Student: How does a binder grip a site that mixes oily side chains, exposed strand backbone and acidic groups, each needing a different partner? The target is an EthD domain-containing protein from Actinomycetota, and the binder is a nanobody.

Target sequence: MGYRALMVKLISLLKRKPGTTHEEFLAYWRDIHGPLIAGSSAARYVSRYEQHPTAWPAPGSRQPEPEYDGVTIQWFESTEAFYGHMSESDFGDMIADTEKFLDTTHIVWTLTDDPAIVIAK

Starting binder: QGQLVESGGGLVQPGGSLRLSCADAGSDFLILYIGWYRQAPGKERELVARIFSNGGIEYADFVKGRFTISRDNAKSTLYLQMNSLKPEDTAMYYCAKFAFDSPYIARNYWGQGTRVTVSA

Folding the sequences together gives this model.
Amino acid sequence: MGYRALMVKLISLLKRKPGTTHEEFLAYWRDIHGPLIAGSSAARYVSRYEQHPTAWPAPGSRQPEPEYDGVTIQWFESTEAFYGHMSESDFGDMIADTEKFLDTTHIVWTLTDDPAIVIAK
Amino acid sequence: QGQLVESGGGLVQPGGSLRLSCADAGSDFLILYIGWYRQAPGKERELVARIFSNGGIEYADFVKGRFTISRDNAKSTLYLQMNSLKPEDTAMYYCAKFAFDSPYIARNYWGQGTRVTVSA
């Protein structure tokens, strides 16, 4: 880690669009949505962007499907940077793309500060 | 919860006009976008128009100059002026926003909808 000690993270809980499969969600998210975000003007405010697929039951498992299909974590240098990315002209295009593969009634955004380290090796 | 209340729907003949209103009683830290969506029977819900926090306005392609979205910030009310209505505009119309209700958490809020029927 080079040089940033204090960062703000946006954590987004994502549920797939009704009528689609988890696999369809993963494909669109990784292959279409991810690249769209990475190439956007708003991406200049994001120092790190991760897509975290939810741990999923194996095929044939009796375990119920998780409620959420994935989590995004986006790092910003500050809350000012976070709010700045929402002012970019293509922010609306990024939001519109989420409606192609997400259930927008289940999207939750939460901002977090730097973590407390409770356990380290 | 029941923060968004739509009104102004009804029965209208083709070519007619309606003005939908959405009263937003919620106290938000920041509204990222607020807009109108519609759902016809057997179809998926679709965007009609919305206003972003940066002032940008997006209209669905099928609107093409027939509808105008506006907001009265003093009254916390969103409007949709619908002109030149067609039978294919028949749907339940929903008001919705994506908003921070505190500085750190944003989520979607939806109204109960108002019905628009366009028929001879």

Tutor: We can compare variants against the current lead, the best design so far. All structures and binding effects here are computed, not measured. Mutations are always in the binder, and numbering runs sequentially along each chain, not by an antibody scheme.

Student: Take phenylalanine 52 to tyrosine, phenylalanine 98 to methionine, tyrosine 104 to tryptophan and alanine 106 to phenylalanine. Phe52 touches target Gly92 and Ile95, and Phe98 touches target Ile107 and Trp109. Tyr104 and Ala106 pair backbones with target Leu111 and Trp109. Would the complex be more or less stable?

Tutor: Less stable, by prediction. No reliable binding arrangement emerges, so contacts cannot tell us which mutation hurts.

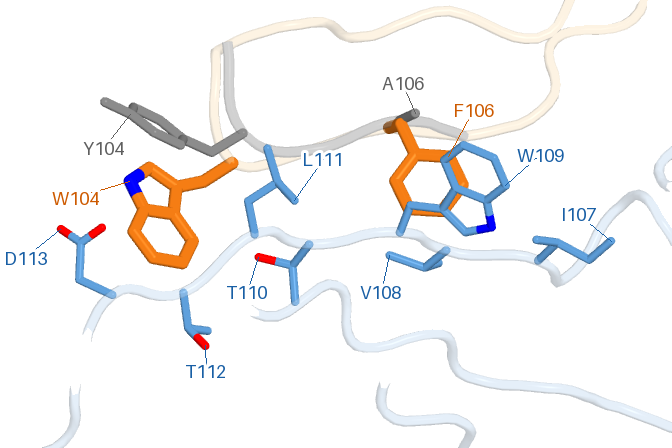
Tyrosine 104 to tryptophan and alanine 106 to phenylalanine are overlaid on the earlier pose near target Trp109 and Leu111, with old side chains gray, new ones orange and target residues blue. In every panel, a dashed line is a polar contact in that particular model; the discussion ignores those that don't recur across predictions.

Student: Would binding be better or worse after leucine 30 to isoleucine, phenylalanine 98 to serine, tyrosine 104 to phenylalanine and isoleucine 105 to glutamine? Leu30 rests on target Tyr83, Phe98 and Tyr104 sit as before, and Ile105 grazes target Val108 through Thr110.

Tutor: Worse, the prediction suggests, and the binder's placement is uncertain. Losing the Phe98 ring may cost hydrophobic contact, but that mutation isn't isolated.

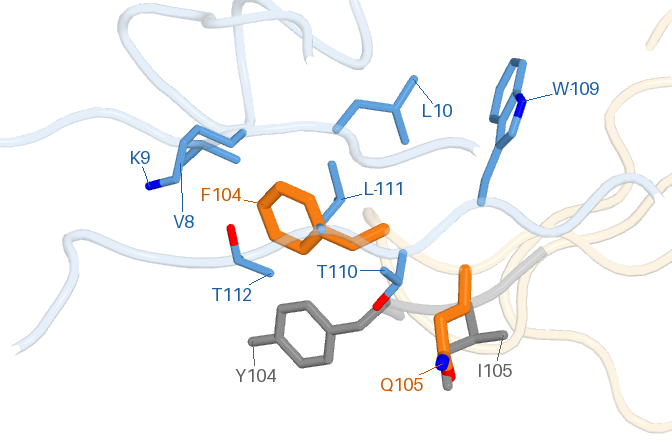
Tyrosine 104 to phenylalanine and isoleucine 105 to glutamine are overlaid on the earlier pose near target Thr110 and Leu111.

Student: Binder Arg50 forms a salt bridge with target Glu99. Does arginine 50 to lysine make a better binder than the current lead?

Tutor: No, they're predicted to be on par, so arginine stays. Lysine keeps the bridge, suggesting that either positive group serves, and binder Glu58 gains contact with target Ala96.

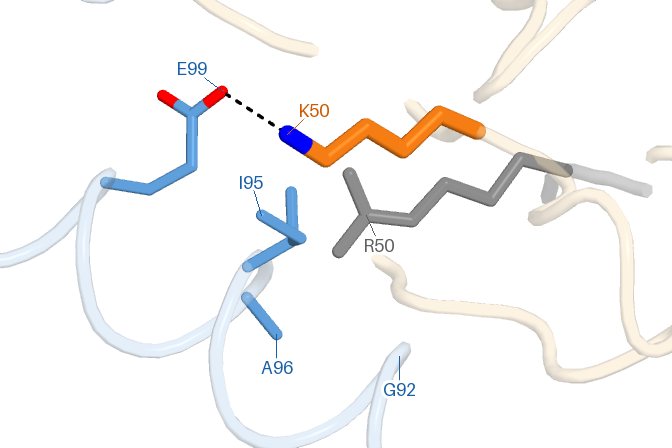
Arginine 50 to lysine is shown near target Glu99.

Student: Is isoleucine 105 to leucine bad news, where the old side chain only skims target Val108, Trp109 and Thr110?

Tutor: Neither good nor bad, in the model. Leucine settles against target Thr110, and binder Phe100 reaches target Met86, apparently without adding much. The start remains the current lead.

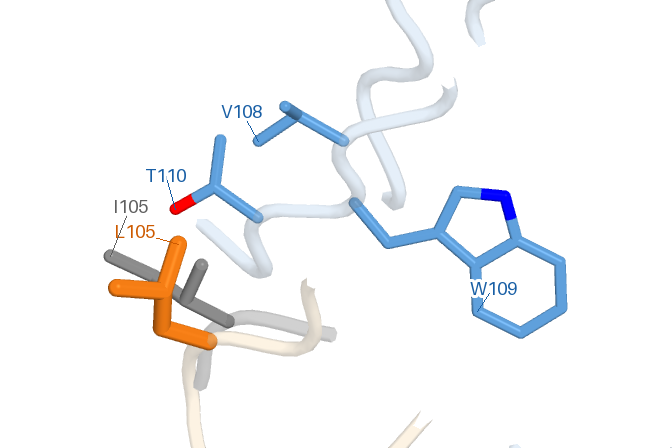
Isoleucine 105 to leucine is shown beside target Val108, Trp109 and Thr110.

Student: Binder Glu58 hardly reaches target Ala96. Is the binder worse after glutamate 58 to glutamine?

Tutor: No, it's predicted to bind better and becomes the current lead. Gln58 touches target Gly92 and hydrogen-bonds to its backbone, while binder Phe100 gains target Met86. The likely reason is that an amide can donate a hydrogen bond, which a carboxylate cannot. Removing a negative charge near an acidic helix may also help.

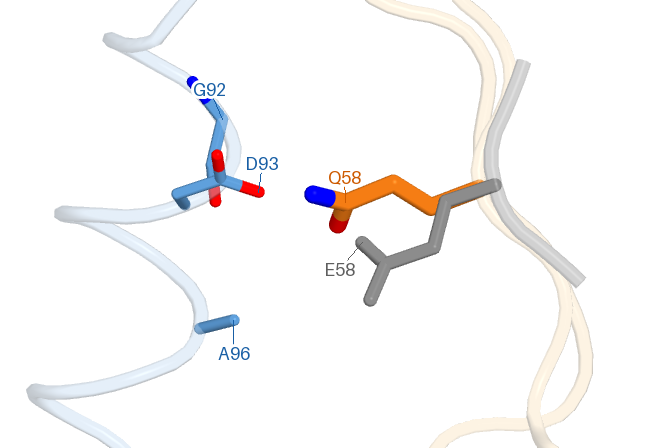
Glutamate 58 to glutamine is shown near target Gly92, Asp93 and Ala96.

Student: What happens with leucine 32 to histidine, tyrosine 33 to threonine, phenylalanine 100 to methionine and proline 103 to isoleucine? Leu32 and Phe100 share target Met86 and Trp109, with Phe100 also meeting target Phe82. Tyr33 covers target Ile95, and Pro103 brushes target Tyr83 and Leu111.

Tutor: Predicted binding gets much weaker, with no dependable pose. Disturbing several hydrophobic contacts together is a plausible cause.

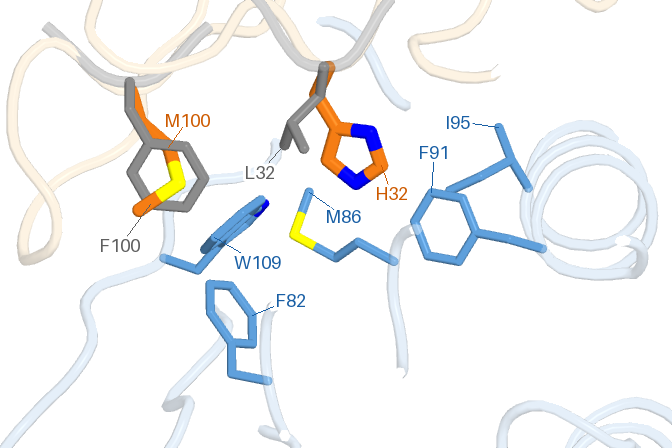
Leucine 32 to histidine and phenylalanine 100 to methionine are shown near target Phe82, Met86 and Trp109.

Student: With only phenylalanine 100 to tryptophan, amid target Phe82, Met86 and Trp109, would the complex be more or less stable?

Tutor: Less stable, as computed. The model settles on no convincing complex, so we can only suspect that the larger ring fits poorly.

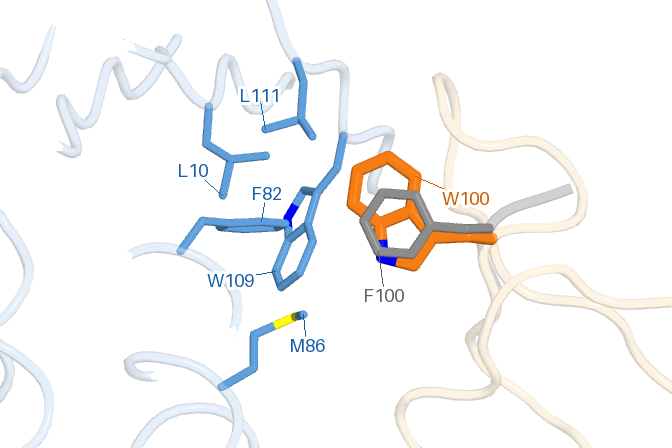
Phenylalanine 100 to tryptophan is shown near target Phe82, Met86 and Trp109.

Student: Would binding be better or worse after leucine 32 to valine and serine 53 to tyrosine? Leu32 lies against target Met86 and Trp109, while Ser53 has no consistent partner.

Tutor: Far better, by prediction, and both mutations enter the current lead. Val32 keeps those contacts and adds target Phe91, which binder Phe52 now meets too. Binder Tyr53 and Leu30 close on target Met86, and binder Asn108 bonds to the backbone of target Thr105. Binder Gln58 loses its hydrogen bond, and Phe100 leaves target Met86. A smaller side chain and a new ring may together fit the helical surface more snugly, though their shares can't be separated.

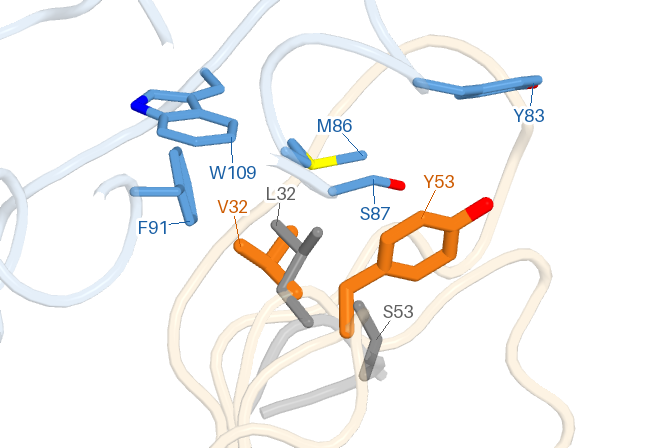
Leucine 32 to valine and serine 53 to tyrosine are shown near target Met86, Phe91 and Trp109.

Student: Binder Phe100 now nestles among target Phe82, Trp109 and Leu111. Does phenylalanine 100 to valine give a better binder?

Tutor: No, a far poorer one is expected. The binder sits differently, with Val100 against target Met86. Valine is probably too short to fill the ring's place. Given the tryptophan result, this spot seems selective for size and shape.

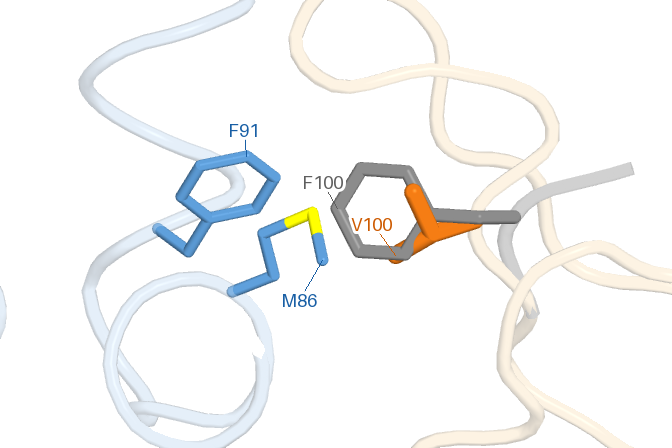
Phenylalanine 100 to valine is shown near target Met86 and Phe91, with the old binder overlaid on the new pose.

Student: Is phenylalanine 98 to tryptophan bad news, where the ring contacts target Ile107 and Trp109?

Tutor: Yes, predicted binding falls. Tryptophan keeps both partners, and binder Gln58 and Tyr104 gain hydrogen bonds, but binder Asn108 loses its bonds to the backbone of target Thr104 and Thr105. The extra bulk may displace the neighboring loop.

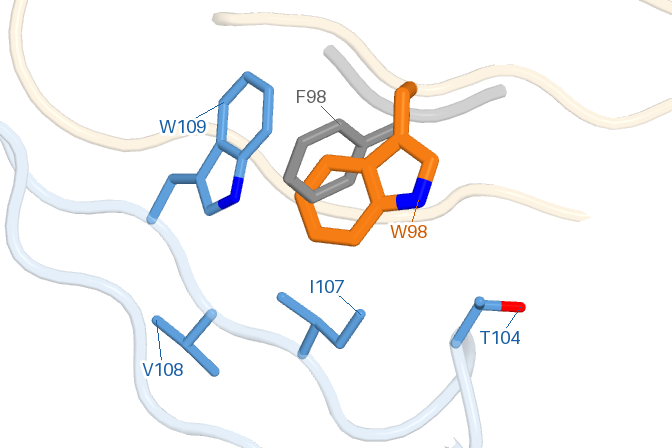
Phenylalanine 98 to tryptophan is shown near target Thr104, Ile107 and Trp109.

Student: Consider glutamine 58 to serine, tyrosine 104 to arginine, isoleucine 105 to glutamine and asparagine 108 to arginine. Gln58 and Ile105 make only glancing contacts, Tyr104 pairs backbones with target Leu111, and Asn108 bonds to the target backbone at Thr104, Thr105 and Ile107. Is this variant worse than the current lead?

Tutor: No, it's predicted to bind better and takes over as the current lead. Arg104 keeps the backbone pairing, lies against target Leu111, hydrogen-bonds to target Thr79 and forms a salt bridge with target Asp113. Gln105 touches target Val108 and bonds to Thr110 on the same strand. These gains plausibly outweigh the losses: Ser58 has no steady partner, Arg108 merely rests on target Thr105, and binder Ala106 loses its packing against target Trp109.

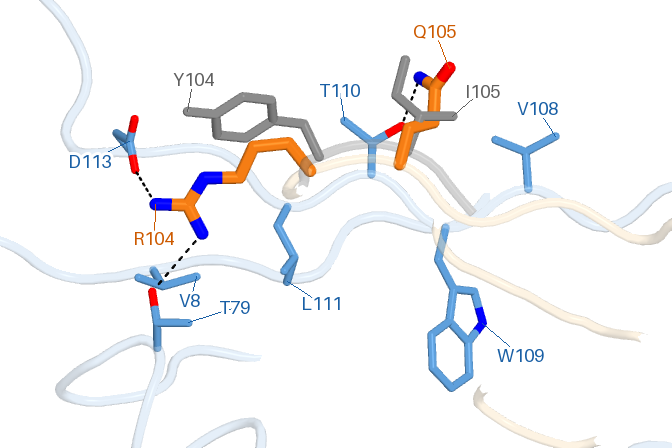
Tyrosine 104 to arginine and isoleucine 105 to glutamine are shown near target Thr79, Thr110 and Asp113.

Student: What happens with phenylalanine 52 to valine, tyrosine 53 to leucine, arginine 104 to isoleucine and arginine 108 to tryptophan? Phe52 covers target Phe91, Gly92 and Ile95, Tyr53 meets target Met86, and the arginines sit as you describe.

Tutor: Modelled binding gets far weaker. Leu53 still meets target Met86, and Trp108 engages target Thr104 and Thr105, but Val52 scarcely reaches target Ile95, and Ile104 keeps only its backbone pairing. Lost ring coverage and lost polar contacts could both contribute.

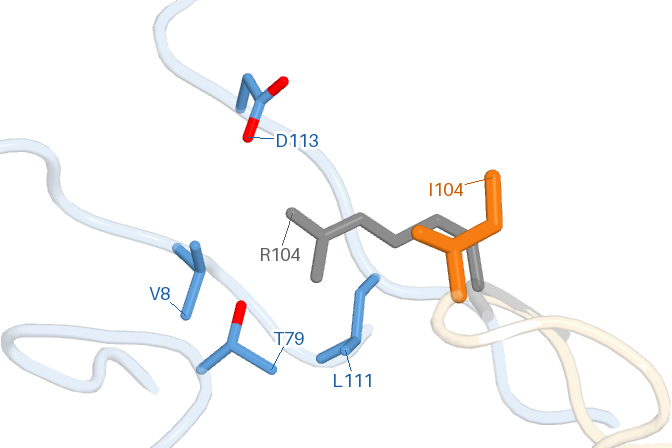
Arginine 104 to isoleucine is shown near target Thr79, Leu111 and Asp113.

Student: Take valine 32 to lysine, phenylalanine 100 to tryptophan, arginine 104 to alanine and alanine 106 to tryptophan. Val32 and Phe100 touch target Trp109, Ala106 pairs with its backbone, and Arg104 bridges to target Asp113. Is the complex more or less stable?

Tutor: Far less stable, by prediction, with no trustworthy pose. A charge in an oily patch, added bulk and a missing salt bridge are all suspects.

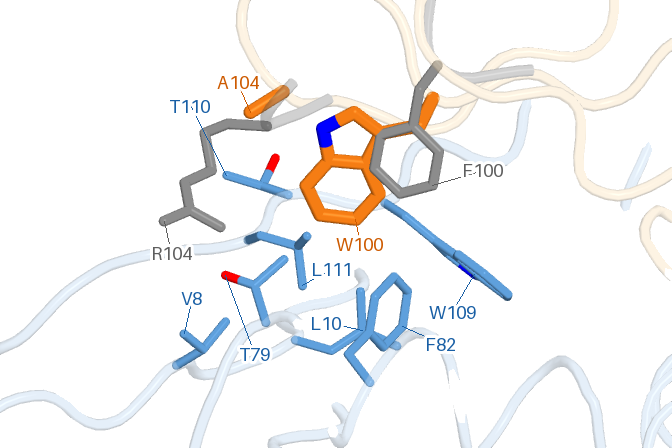
Arginine 104 to alanine and phenylalanine 100 to tryptophan are overlaid on the earlier pose near target Thr79, Phe82 and Trp109.

Student: In this current lead, Phe98 still touches target Ile107 and Trp109. Would phenylalanine 98 to tryptophan bind better or worse here?

Tutor: Much worse, according to the model. Tryptophan again keeps both partners, but binder Arg104 loses target Thr79, and binder Gln105 loses target Val108 and Thr110. In both backgrounds, the larger ring seems to disturb contacts elsewhere in its own loop, CDR3.

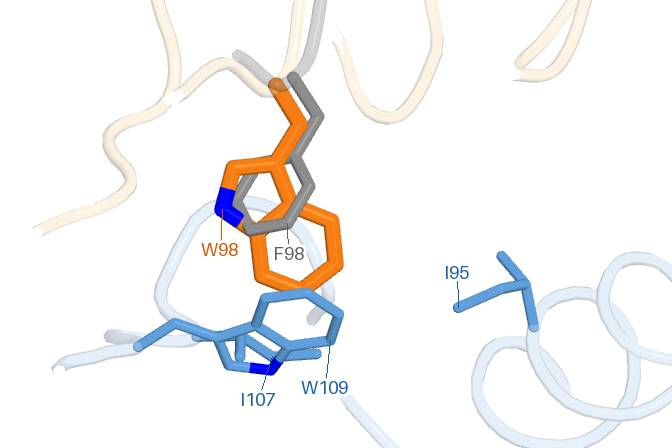
Phenylalanine 98 to tryptophan is shown near target Ile95, Ile107 and Trp109.

Student: What about phenylalanine 52 to isoleucine, phenylalanine 100 to leucine, arginine 104 to histidine and arginine 108 to serine? Their target partners include Phe91, Phe82, Asp113 and Thr105, respectively. Is that a better binder?

Tutor: No, it's predicted to be far poorer. Ile52 and Leu100 only graze the target, and His104 retains just the backbone pairing. Ser108 bonds to the backbone of target Thr104, but that apparently cannot offset the combined losses.

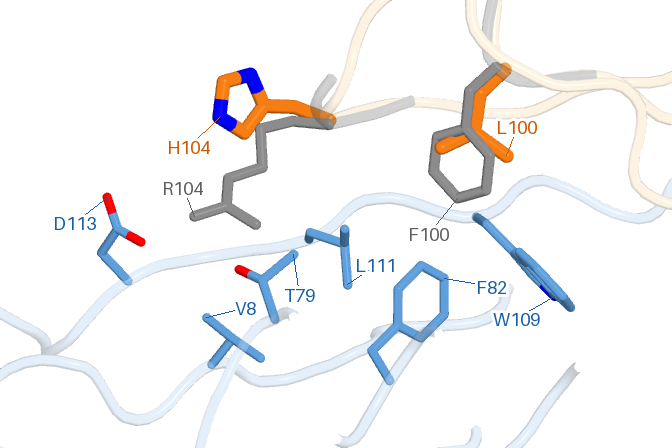
Arginine 104 to histidine and phenylalanine 100 to leucine are shown near target Phe82, Trp109 and Asp113.

Student: Which design ranks highest overall?

Tutor: The one carrying Val32, Tyr53, Ser58, Arg104, Gln105 and Arg108. Its predicted binding is far better than the start's, and its interface is confidently modelled.

Final binder: QGQLVESGGGLVQPGGSLRLSCADAGSDFLIVYIGWYRQAPGKERELVARIFYNGGISYADFVKGRFTISRDNAKSTLYLQMNSLKPEDTAMYYCAKFAFDSPRQARRYWGQGTRVTVSA

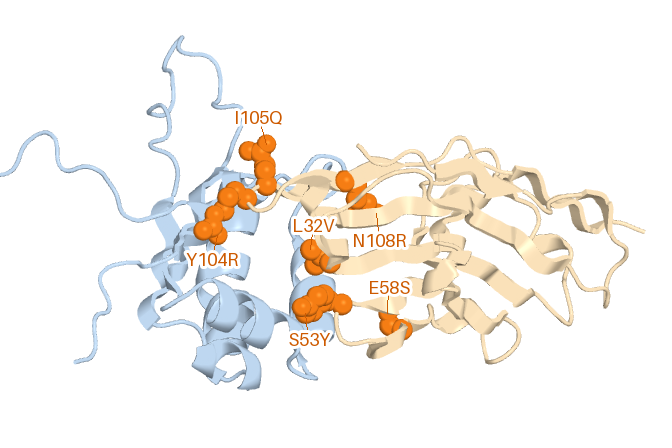
The final complex is shown with the target pale blue, the binder pale orange and side chains that differ from the start as orange spheres.

Student: So what does this target want from a binder?

Tutor: The predictions favor a closely fitted hydrophobic center. Binder Phe98 and Phe100 flank target Trp109, while small Val32 and aromatic Tyr33, Phe52 and Tyr53 cover the target's Met86, Phe91 and Ile95.

Around it, they favor matched polar groups: backbone pairing from binder positions 104 and 106 to the target strand, a positive residue at 50 for target Glu99, and a neutral one at 58. Binder Arg104 and Gln105 appear to suit target Asp113 and Thr110, though, like Val32 and Tyr53, they are supported only in combination.

They argue against tryptophan at binder position 98 or 100 and valine at 100. Less directly, they discourage removing the ring at 52, putting polar or charged groups at 32, or giving up the salt bridge at 104.